# Shaping an antibody Fv against a DUF2007 protein

The starting design was an antibody Fv docked against a DUF2007 domain-containing protein from a Gammaproteobacteria bacterium.

Target sequence: MFSRIAYSTDIAEFVLMTALLRDHGIEVLDMMRAGHVSIAGVDHGFYVQVPESQMIKARRWLTDSEFSHCVITEKTG

Starting design: VH: EVQLQQSGAELVKPGASVKLSCTASGFTSPNNAAHWVKQRPEQGLEWIGRILPRYGYIRYDPKFQGKATITADTSSNSAYLQVSSLTSEDTAVYYCARNDDFRGAWAYWGQGTSVTVSS VL: DIQMTQTTSSLSASLGDRVTISCRASQDIRNYLNWYQQKPDGTVKLLIYYTSRLQSGVPSRFSGSGSGTDYSLTISNLEQEDVATYFCQQRASYPRTFGGGTKLEIK

Structure prediction before any mutation:
Amino acid sequence: MFSRIAYSTDIAEFVLMTALLRDHGIEVLDMMRAGHVSIAGVDHGFYVQVPESQMIKARRWLTDSEFSHCVITEKTG
Amino acid sequence: EVQLQQSGAELVKPGASVKLSCTASGFTSPNNAAHWVKQRPEQGLEWIGRILPRYGYIRYDPKFQGKATITADTSSNSAYLQVSSLTSEDTAVYYCARNDDFRGAWAYWGQGTSVTVSS
Amino acid sequence: DIQMTQTTSSLSASLGDRVTISCRASQDIRNYLNWYQQKPDGTVKLLIYYTSRLQSGVPSRFSGSGSGTDYSLTISNLEQEDVATYFCQQRASYPRTFGGGTKLEIK
């Protein structure tokens, strides 16, 4: 089960966050599996998604990083 | 241990450009950043921008867009700040601040470079 | 831009005192706040990141707290080496912005 921990409208930021997490042993759902589709949508951004078992560790890496502005505050999901 | 050395003080004329350097050693990760900060006594600290040297990704405060140019050379672990079209408003101490492993808190600071723009 | 305000520009205290330096953000910064120390010679050090996390090598007499828009740095057991200017910095958005600084002196 993958959970969303960060969001950016900038694909470069998404790629960098993914690289950072993978460098530290965290699985990140790739763009093809993420279902990044906006058929009629207004949302044209990229969610960083990780397994629930790695969510706390992954969020800590991003919170402590250059990408803190991308971290999603997830109250109730 | 990470050490930063900034280039020496500059006395320059209005309208000219200056290029400041910040050379690092001791990083444990290629994923580091170089941030540039301007300090004038009355204005406090102002973030100019940063570069991620491994990827060449740069971001500026809009106020410095077109005034400042940030570059880097990964082979020498150096980052650079060029300030163009100098005016008296550019007289300041310029700091290089860096992290290791993409840390959002800047653990390493250079000694600062004084730039004086004088007619 | 998120504006950071340190209303106290200078502060005088005695050795051994406990001092608190305040920092206010113009909007919620979700604890993405760092504290830096600038010594009189210009040397800058990171003290605290993410509101309350102590940087490696920083004495435990430094502590940070806060949430939302209101944050503080506390220095207990003040020592001569603590003479410096203290800056808060937000990293909740770009551009990164700093407070105006609080200069600490010892009587």
């Amino acid at each position: 089960m993958f959970s969303r921990i960060a969001y950016s409208t900038d694909i470069a930021e998404f790629v960098l966050m993914t690289a950072l997490l993978r460098d530290h042993g965290i699985e990140v759902l790739d763009m093809m599996r993420a279902g990044h589709v906006s058929i009629a949508g207004v949302d044209h951004g990229f969610y960083v998604q990780v397994p629930e078992s790695q969510m706390i560790k992954a969020r800590r890496w991003l919170t402590d990083s250059e990408f803190s502005h991308c971290v999603i505050t997830e109250k109730t999901g | 241990e990470v050490q930063l050395q900034q280039s020496g003080a500059e006395l320059v004329k209005p309208g000219a450009s200056v290029k400041l350097s910040c050379t690092a050693s001791g990083f444990t990760s290629p994923n580091n950043a170089a941030h540039w900060v301007k300090q004038r006594p009355e204005q406090g600290l102002e973030w100019i921008g940063r570069i991620l040297p491994r990827y060449g990704y740069i971001r500026y405060d809009p106020k410095f867009q077109g005034k400042a140019t940030i570059t880097a050379d990964t082979s020498s672990n150096s980052a650079y700040l060029q300030v163009s079209s100098l005016t008296s408003e550019d007289t300041a101490v310029y700091y290089c601040a860096r992290n290791d492993d993409f840390r959002g808190a800047w653990a390493y600071w250079g000694q600062g470079t004084s730039v004086t723009v004088s007619s | 831009d998120i504006q950071m305000t340190q209303t106290t520009s200078s502060l005088s205290a005695s050795l051994g005192d406990r001092v608190t330096i305040s920092c206010r953000a113009s909007q919620d910064i979700r604890n993405y706040l760092n504290w830096y120390q600038q010594k009189p010679d210009g040397t800058v050090k990171l003290l605290i990141y993410y509101t309350s996390r102590l940087q490696s090598g920083v004495p435990s007499r430094f502590s940070g707290s806060g949430s939302g828009t209101d944050y503080s740095l506390t220095i207990s057991n003040l020592e001569q080496e603590d003479v410096a200017t203290y800056f808060c910095q937000q990293r909740a958005s770009y551009p990164r912005t700093f407070g105006g600084g609080t200069k600490l002196e010892i009587k």

Binder residues carry the prefix H: (heavy chain) or L: (light chain), and unprefixed residues belong to the target. Numbering is sequential along each chain. Every structure and every effect on binding described here came from computational prediction, and none was measured.

CDR-H2 lay against a target helix, with H:Y55 and H:Y57 on L16 and H:R59 forming a salt bridge with E13. CDR-H3 made backbone hydrogen bonds from H:F102 to E66 and from H:G104 to D64. E66 also hydrogen-bonded with H:H35, H:N99 and, through its backbone, L:R96. The light chain ran from R60 to V71, with L:R91 bonded to T63, S65 and S68.

Each step was built on, and compared with, the best design so far, called the baseline.

## Step 1: L:A92D

L:A92D was predicted to be neutral and was not kept. Alanine and aspartate alike only grazed H69, though L:R30 gained a hydrogen bond to the S68 backbone. This CDR-L3 position seemed too peripheral for the added charge to matter.

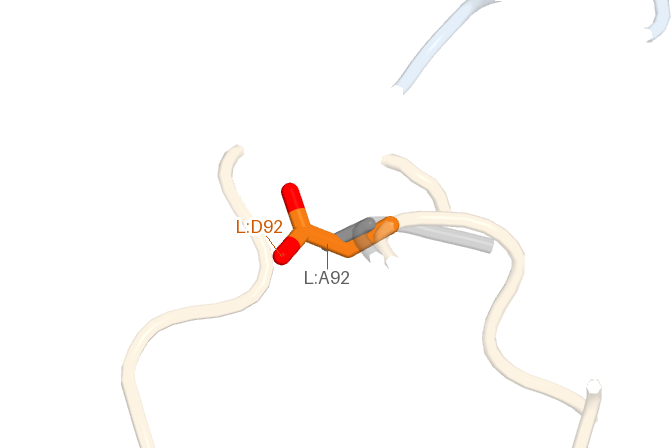
L:A92D, with the old side chain in gray and the new one in orange; target residues, blue in the close-ups, are too distant to be drawn here. The close-ups each come from a single predicted structure, whose polar contacts are dashed; the text counts only contacts that most of the models share.

## Step 2: H:G104I

No change in affinity was expected from H:G104I, so glycine stayed. The hydrogen bond to D64 survived, as a bond between backbones can when the side chain changes. H:A105 gained a backbone bond to D64, and H:A33 and H:H35 settled against E66, but H:F102 lost its backbone bond to E66. The gains and loss may have balanced.

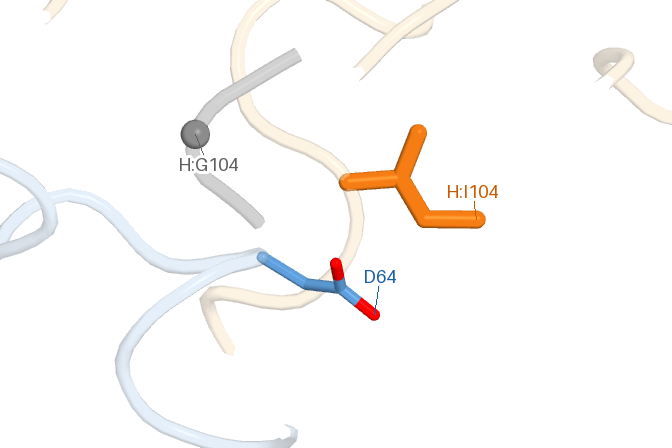
H:G104I beside D64, with the old binder superimposed on the new pose.

## Step 3: H:F102G + L:T51A + L:A92D

This combination was predicted to be deleterious and was dropped. The variant had no reliable pose, so its contacts could not be read. L:T51 had made no stable contact and L:A92D had been neutral alone, which left H:F102G as the main suspect. Glycine removes the ring that rested on E66 and F67 and may loosen CDR-H3.

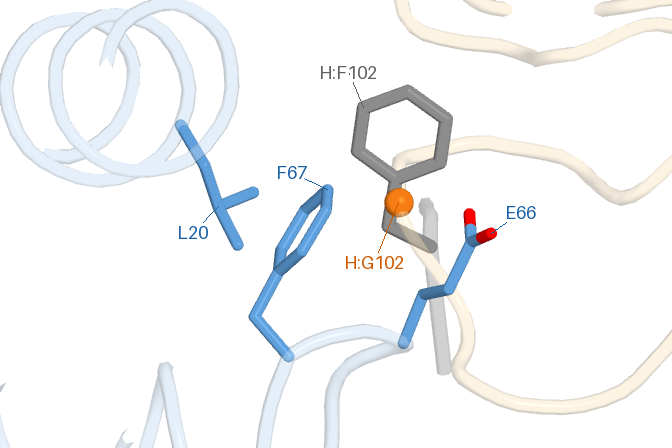
H:F102G with L20, E66 and F67.

## Step 4: L:Y49K

The framework mutation L:Y49K was expected to leave affinity unchanged, and the baseline stood. Tyrosine had only brushed D64. Lysine could in principle pair with that carboxylate, but it made no consistent contact with the target.

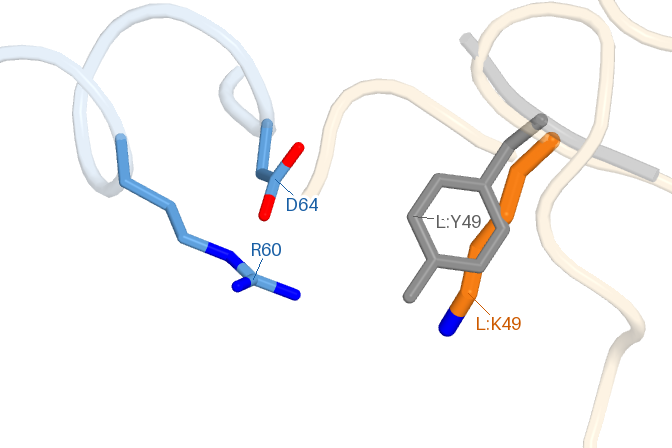
L:Y49K with R60 and D64.

## Step 5: L:P95F

L:P95F was expected to enhance affinity and entered the baseline. Neither proline nor phenylalanine held a steady contact with the target, but the neighboring L:R96 gained a salt bridge with E66. The effect was probably indirect: replacing the constrained proline may have let CDR-L3 present that arginine better.

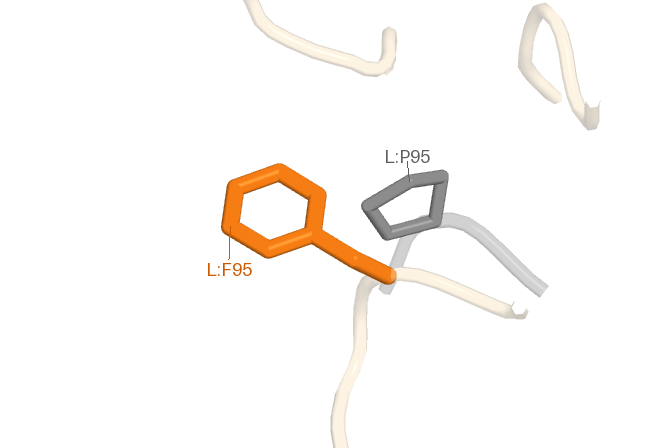
L:P95F, with no target residue near enough to be drawn.

## Step 6: H:R50Q + L:R91E + L:R96K

These mutations were expected to make a much weaker binder and were rejected. No dependable pose emerged. In the baseline, H:R50 and L:R96 had formed salt bridges with E66, while L:R91 had bonded to S68 and the backbones of T63 and S65. Removing one positive charge and reversing another plausibly clashed with this acidic region, although the separate effects were unresolved.

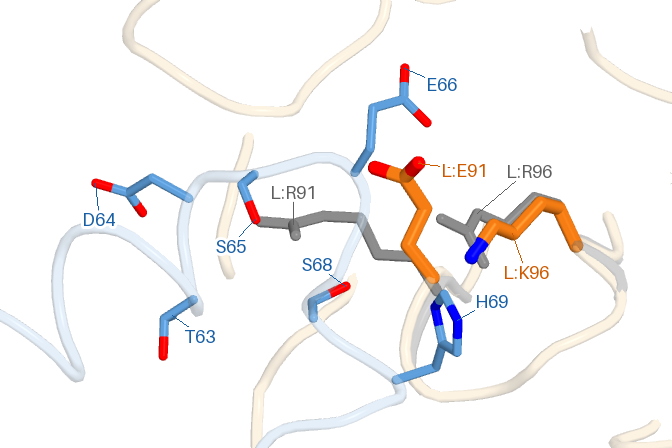
L:R91E and L:R96K with T63, D64, S65, E66, S68 and H69, the variant superimposed on the earlier pose.

## Step 7: H:Y57I + L:Y50F + L:R91D

A large reduction in affinity was predicted for this set, which was discarded. The variant could not be placed with confidence. H:Y57 had hydrogen-bonded to D10 and E13 and covered A12 and L16, and L:Y50 had rested on T63. Isoleucine offers neither ring nor hydroxyl, and aspartate at L:91 cannot donate hydrogen bonds to backbone carbonyls. Either change could have contributed, as could L:Y50F.

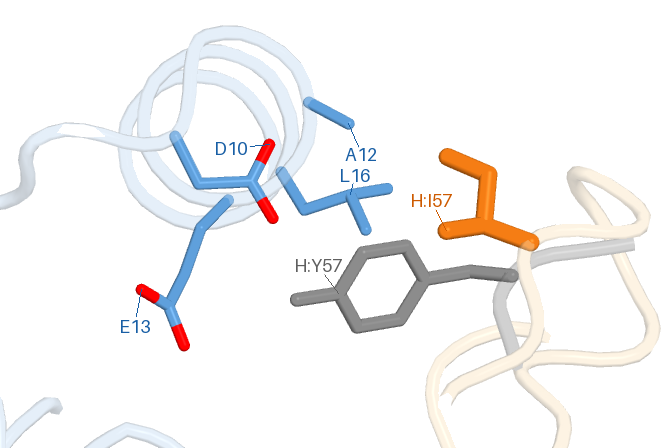
H:Y57I with D10, A12, E13 and L16.

## Step 8: H:R50K + H:F102N + L:Y32R

Together these were predicted to be neutral, and none was retained. H:K50 preserved the salt bridge with E66. H:N102 kept the L20 contact and the backbone bond to E66 but left F67, which H:L52 now touched. L:R32 traded packing on T63 and S68 for hydrogen bonds to S68, as L:R91 lost its own bonds to that serine. H:R54 also gained a salt bridge with D23. New contacts apparently made up for old ones.

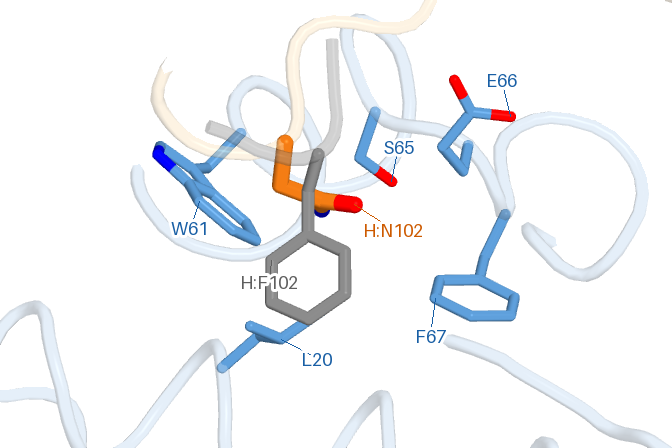
H:F102N with L20, W61, S65, E66 and F67.

## Step 9: H:Y57F + H:F102L + H:G104D

The resulting variant was expected to be a far weaker binder and was set aside. Lacking the hydroxyl, H:F57 lost the bonds to D10 and E13 and touched only L16. H:L102 kept L20 but lost F67 and the backbone bond to E66. H:D104 still bonded to D64 but pressed against S65 and E66, and H:H35 and H:N99 lost their bonds to E66. Since isoleucine had been tolerated at H:104, any harm there more likely came from charge than from bulk.

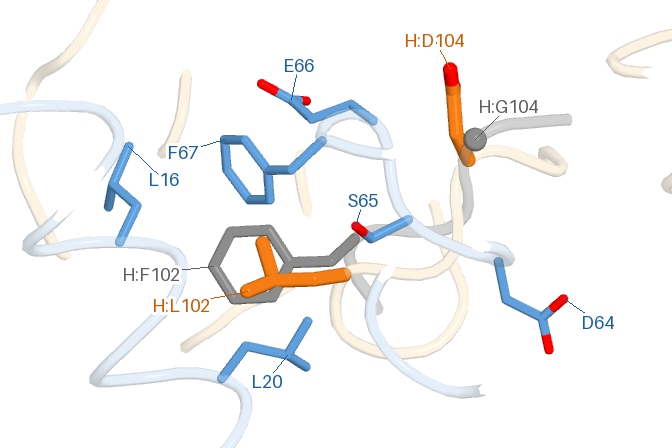
H:F102L and H:G104D with L16, L20, D64, S65, E66 and F67.

## Step 10: H:R103K + L:Y50Q + L:R53Y

The trio was expected to reduce affinity, leaving the baseline in place. H:K103, like the arginine, only skimmed the target, and L:Q50 still lay on T63. The clearest change was in CDR-L2, where L:Y53 gave up the salt bridge with D64 and most of the contact with R60. That loss may have outweighed relief from having two arginines close together.

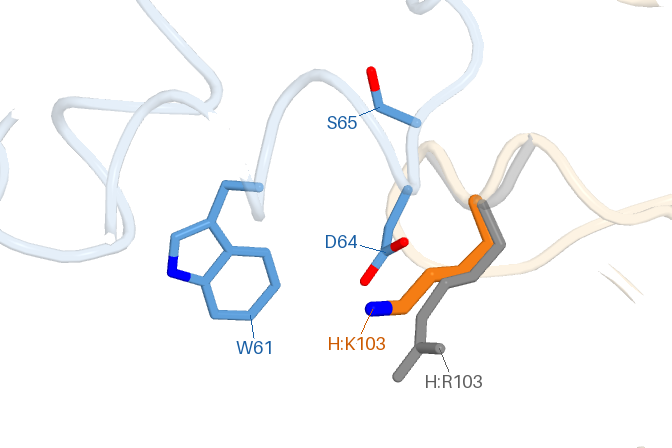
H:R103K with W61, D64 and S65.

## Step 11: H:F102L + L:R30L + L:Y32S

This set was predicted to be strongly deleterious and was not adopted. H:L102 held its backbone bond to E66 and lay against that residue, but left L20 and F67. In CDR-L1, L:L30 exchanged a hydrogen bond to the V71 backbone for contact with T73, and the small L:S32 lost T63 and scarcely reached S68. Thinner packing from both chains was a plausible cause.

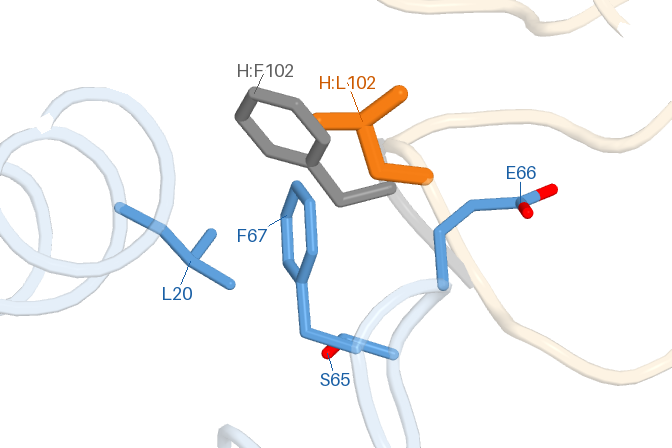
H:F102L with L20, S65, E66 and F67.

## Step 12: L:Y94L

For L:Y94L the prediction was neutral, so tyrosine remained. Leucine rested on H69 as the ring had, suggesting that this contact needed some nonpolar bulk but neither aromaticity nor a hydroxyl.

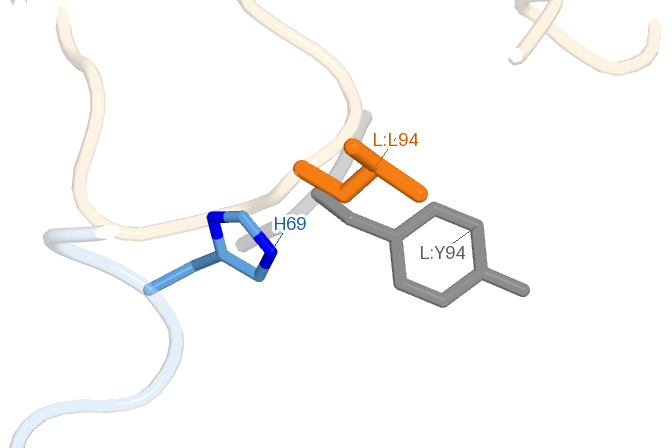
L:Y94L beside H69.

## Step 13: L:R91K

L:R91K was expected to bind about as strongly as the baseline and was not carried forward. Lysine preserved the hydrogen bonds to the T63 and S65 backbones and the bond from its own backbone to S68. The side-chain bond to S68 disappeared, as did the bond from L:R96 to the E66 backbone. A long, positive donor reaching the carbonyls seemed to be sufficient.

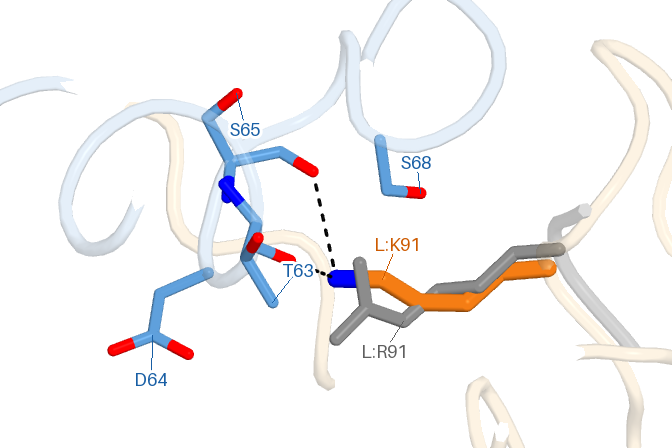
L:R91K with T63, D64, S65 and S68.

## Step 14: H:L52F + H:A105D + L:A92D

This variant was expected to be a stronger binder and became the baseline. In CDR-H2, leucine had hardly reached L16 and F67, whereas H:F52 packed against both and against E66. H:D105 merely brushed D64, and L:D92 stayed marginal to H69. H:A33 gained contact with E66 and L:R30 bonded to the S68 backbone, while E66 lost its bonds with H:R50 and H:N99 and its backbone bond with L:R96. The larger ring filling a hydrophobic gap was the likeliest explanation, but it was not tested alone.

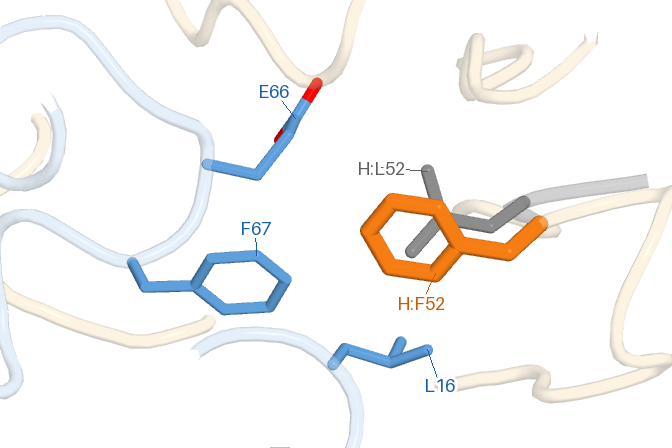
H:L52F with L16, E66 and F67.

## Step 15: H:Y55F + L:S93D + L:Y94F

These mutations were predicted to reduce affinity sharply and were rejected. No trustworthy pose was found. H:Y55 had lain on L16, L:Y94 had lain on H69, and L:S93 had grazed H69. The earlier contacts did not explain so large a loss, though a second aspartate beside L:D92 might have been unwelcome near an acidic target.

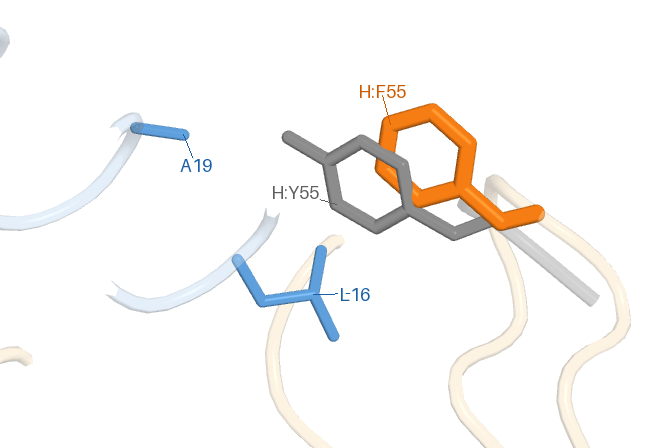
H:Y55F with L16 and A19, the variant superimposed on the earlier pose.

## Step 16: H:G104T + H:D105A + L:R91Y

A weaker binder was expected from this combination, and it was dropped. H:T104 kept the backbone bond to D64 and added packing on D64 and S65. Reverting H:105 to alanine removed a faint contact with D64, and E66 regained H:N99 but lost H:A33. L:Y91 lay on S68 and kept its backbone bond there, but lost the bonds to T63 and S65 that lysine had preserved, a probable source of the decline.

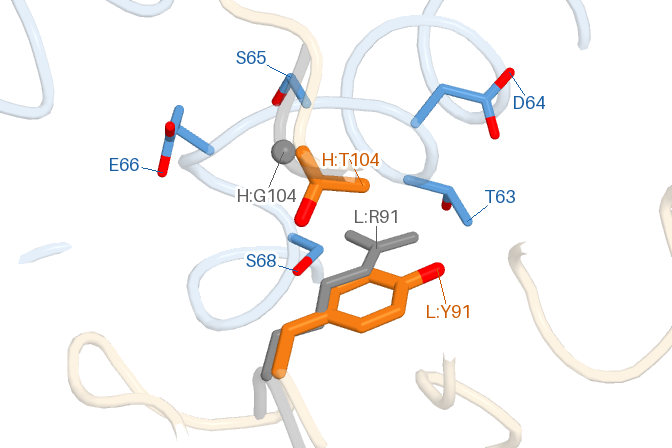
L:R91Y and H:G104T with T63, D64, S65, E66 and S68.

## Step 17: H:G104S + L:R91A + L:Y94M

The three were predicted to be highly deleterious, and the baseline held. H:S104 added a hydrogen bond to the D64 backbone and touched S65. L:A91, however, lost all of the arginine's hydrogen bonds, and L:M94 only skimmed D10, E13 and H69. The salt bridge between H:R59 and E13 also broke. Truncating L:R91 was a likely contributor, though it was not isolated.

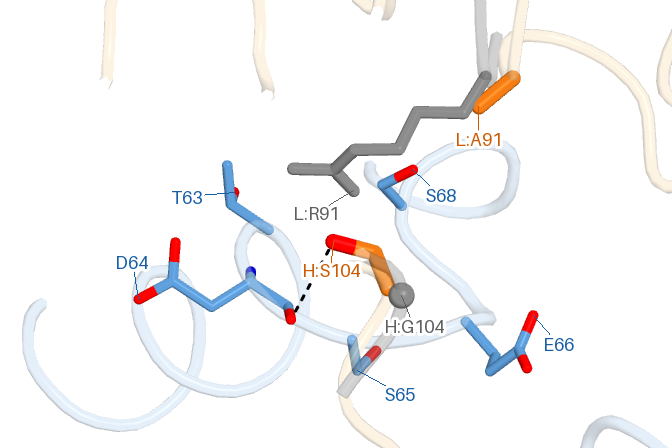
H:G104S and L:R91A with T63, D64, S65, E66 and S68.

## The final design

The best design came from step 14 and carried H:L52F + H:A105D + L:A92D + L:P95F. It was expected to be a far stronger binder than the start, with moderate confidence in the modelled interface.

Final design: VH: EVQLQQSGAELVKPGASVKLSCTASGFTSPNNAAHWVKQRPEQGLEWIGRIFPRYGYIRYDPKFQGKATITADTSSNSAYLQVSSLTSEDTAVYYCARNDDFRGDWAYWGQGTSVTVSS VL: DIQMTQTTSSLSASLGDRVTISCRASQDIRNYLNWYQQKPDGTVKLLIYYTSRLQSGVPSRFSGSGSGTDYSLTISNLEQEDVATYFCQQRDSYFRTFGGGTKLEIK

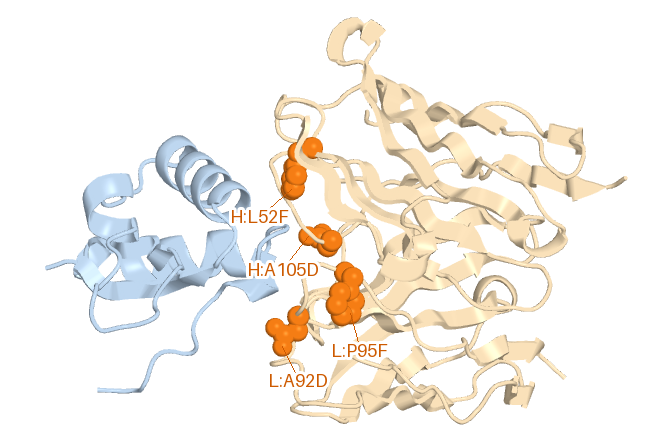
The final complex, with the target in pale blue, the binder in pale orange and side chains that differ from the start as orange spheres.

## What the predictions favored for this target

The predictions favored positive and hydrogen-bonding side chains around the target's T63 to S68 stretch. L:91 called for arginine or lysine to reach the T63 and S65 backbones. E66 paired with L:R96, apparently helped by L:F95, and with H:H35. D64 paired with L:R53 and H:R103, while the CDR-H3 backbone held both acidic residues. On the other flank, H:R59 complemented D10 and E13.

The hydrophobic patch of L16, L20 and F67 suited aromatic rings: phenylalanine at H:52 and H:102, and tyrosine at H:55 and H:57. L:Y32 and L:Y50 covered T63, and tyrosine or leucine at L:94 served for H69.

The predictions argued against acidic, tiny or aromatic residues at L:91, aspartate at H:104, glycine or leucine at H:102, and removing H:Y57 or L:R53. All of these appeared only in combinations, so each warning remained an inference. Asparagine at H:102 was tolerated when new contacts formed elsewhere, and aspartate was accommodated at the peripheral positions L:92 and H:105.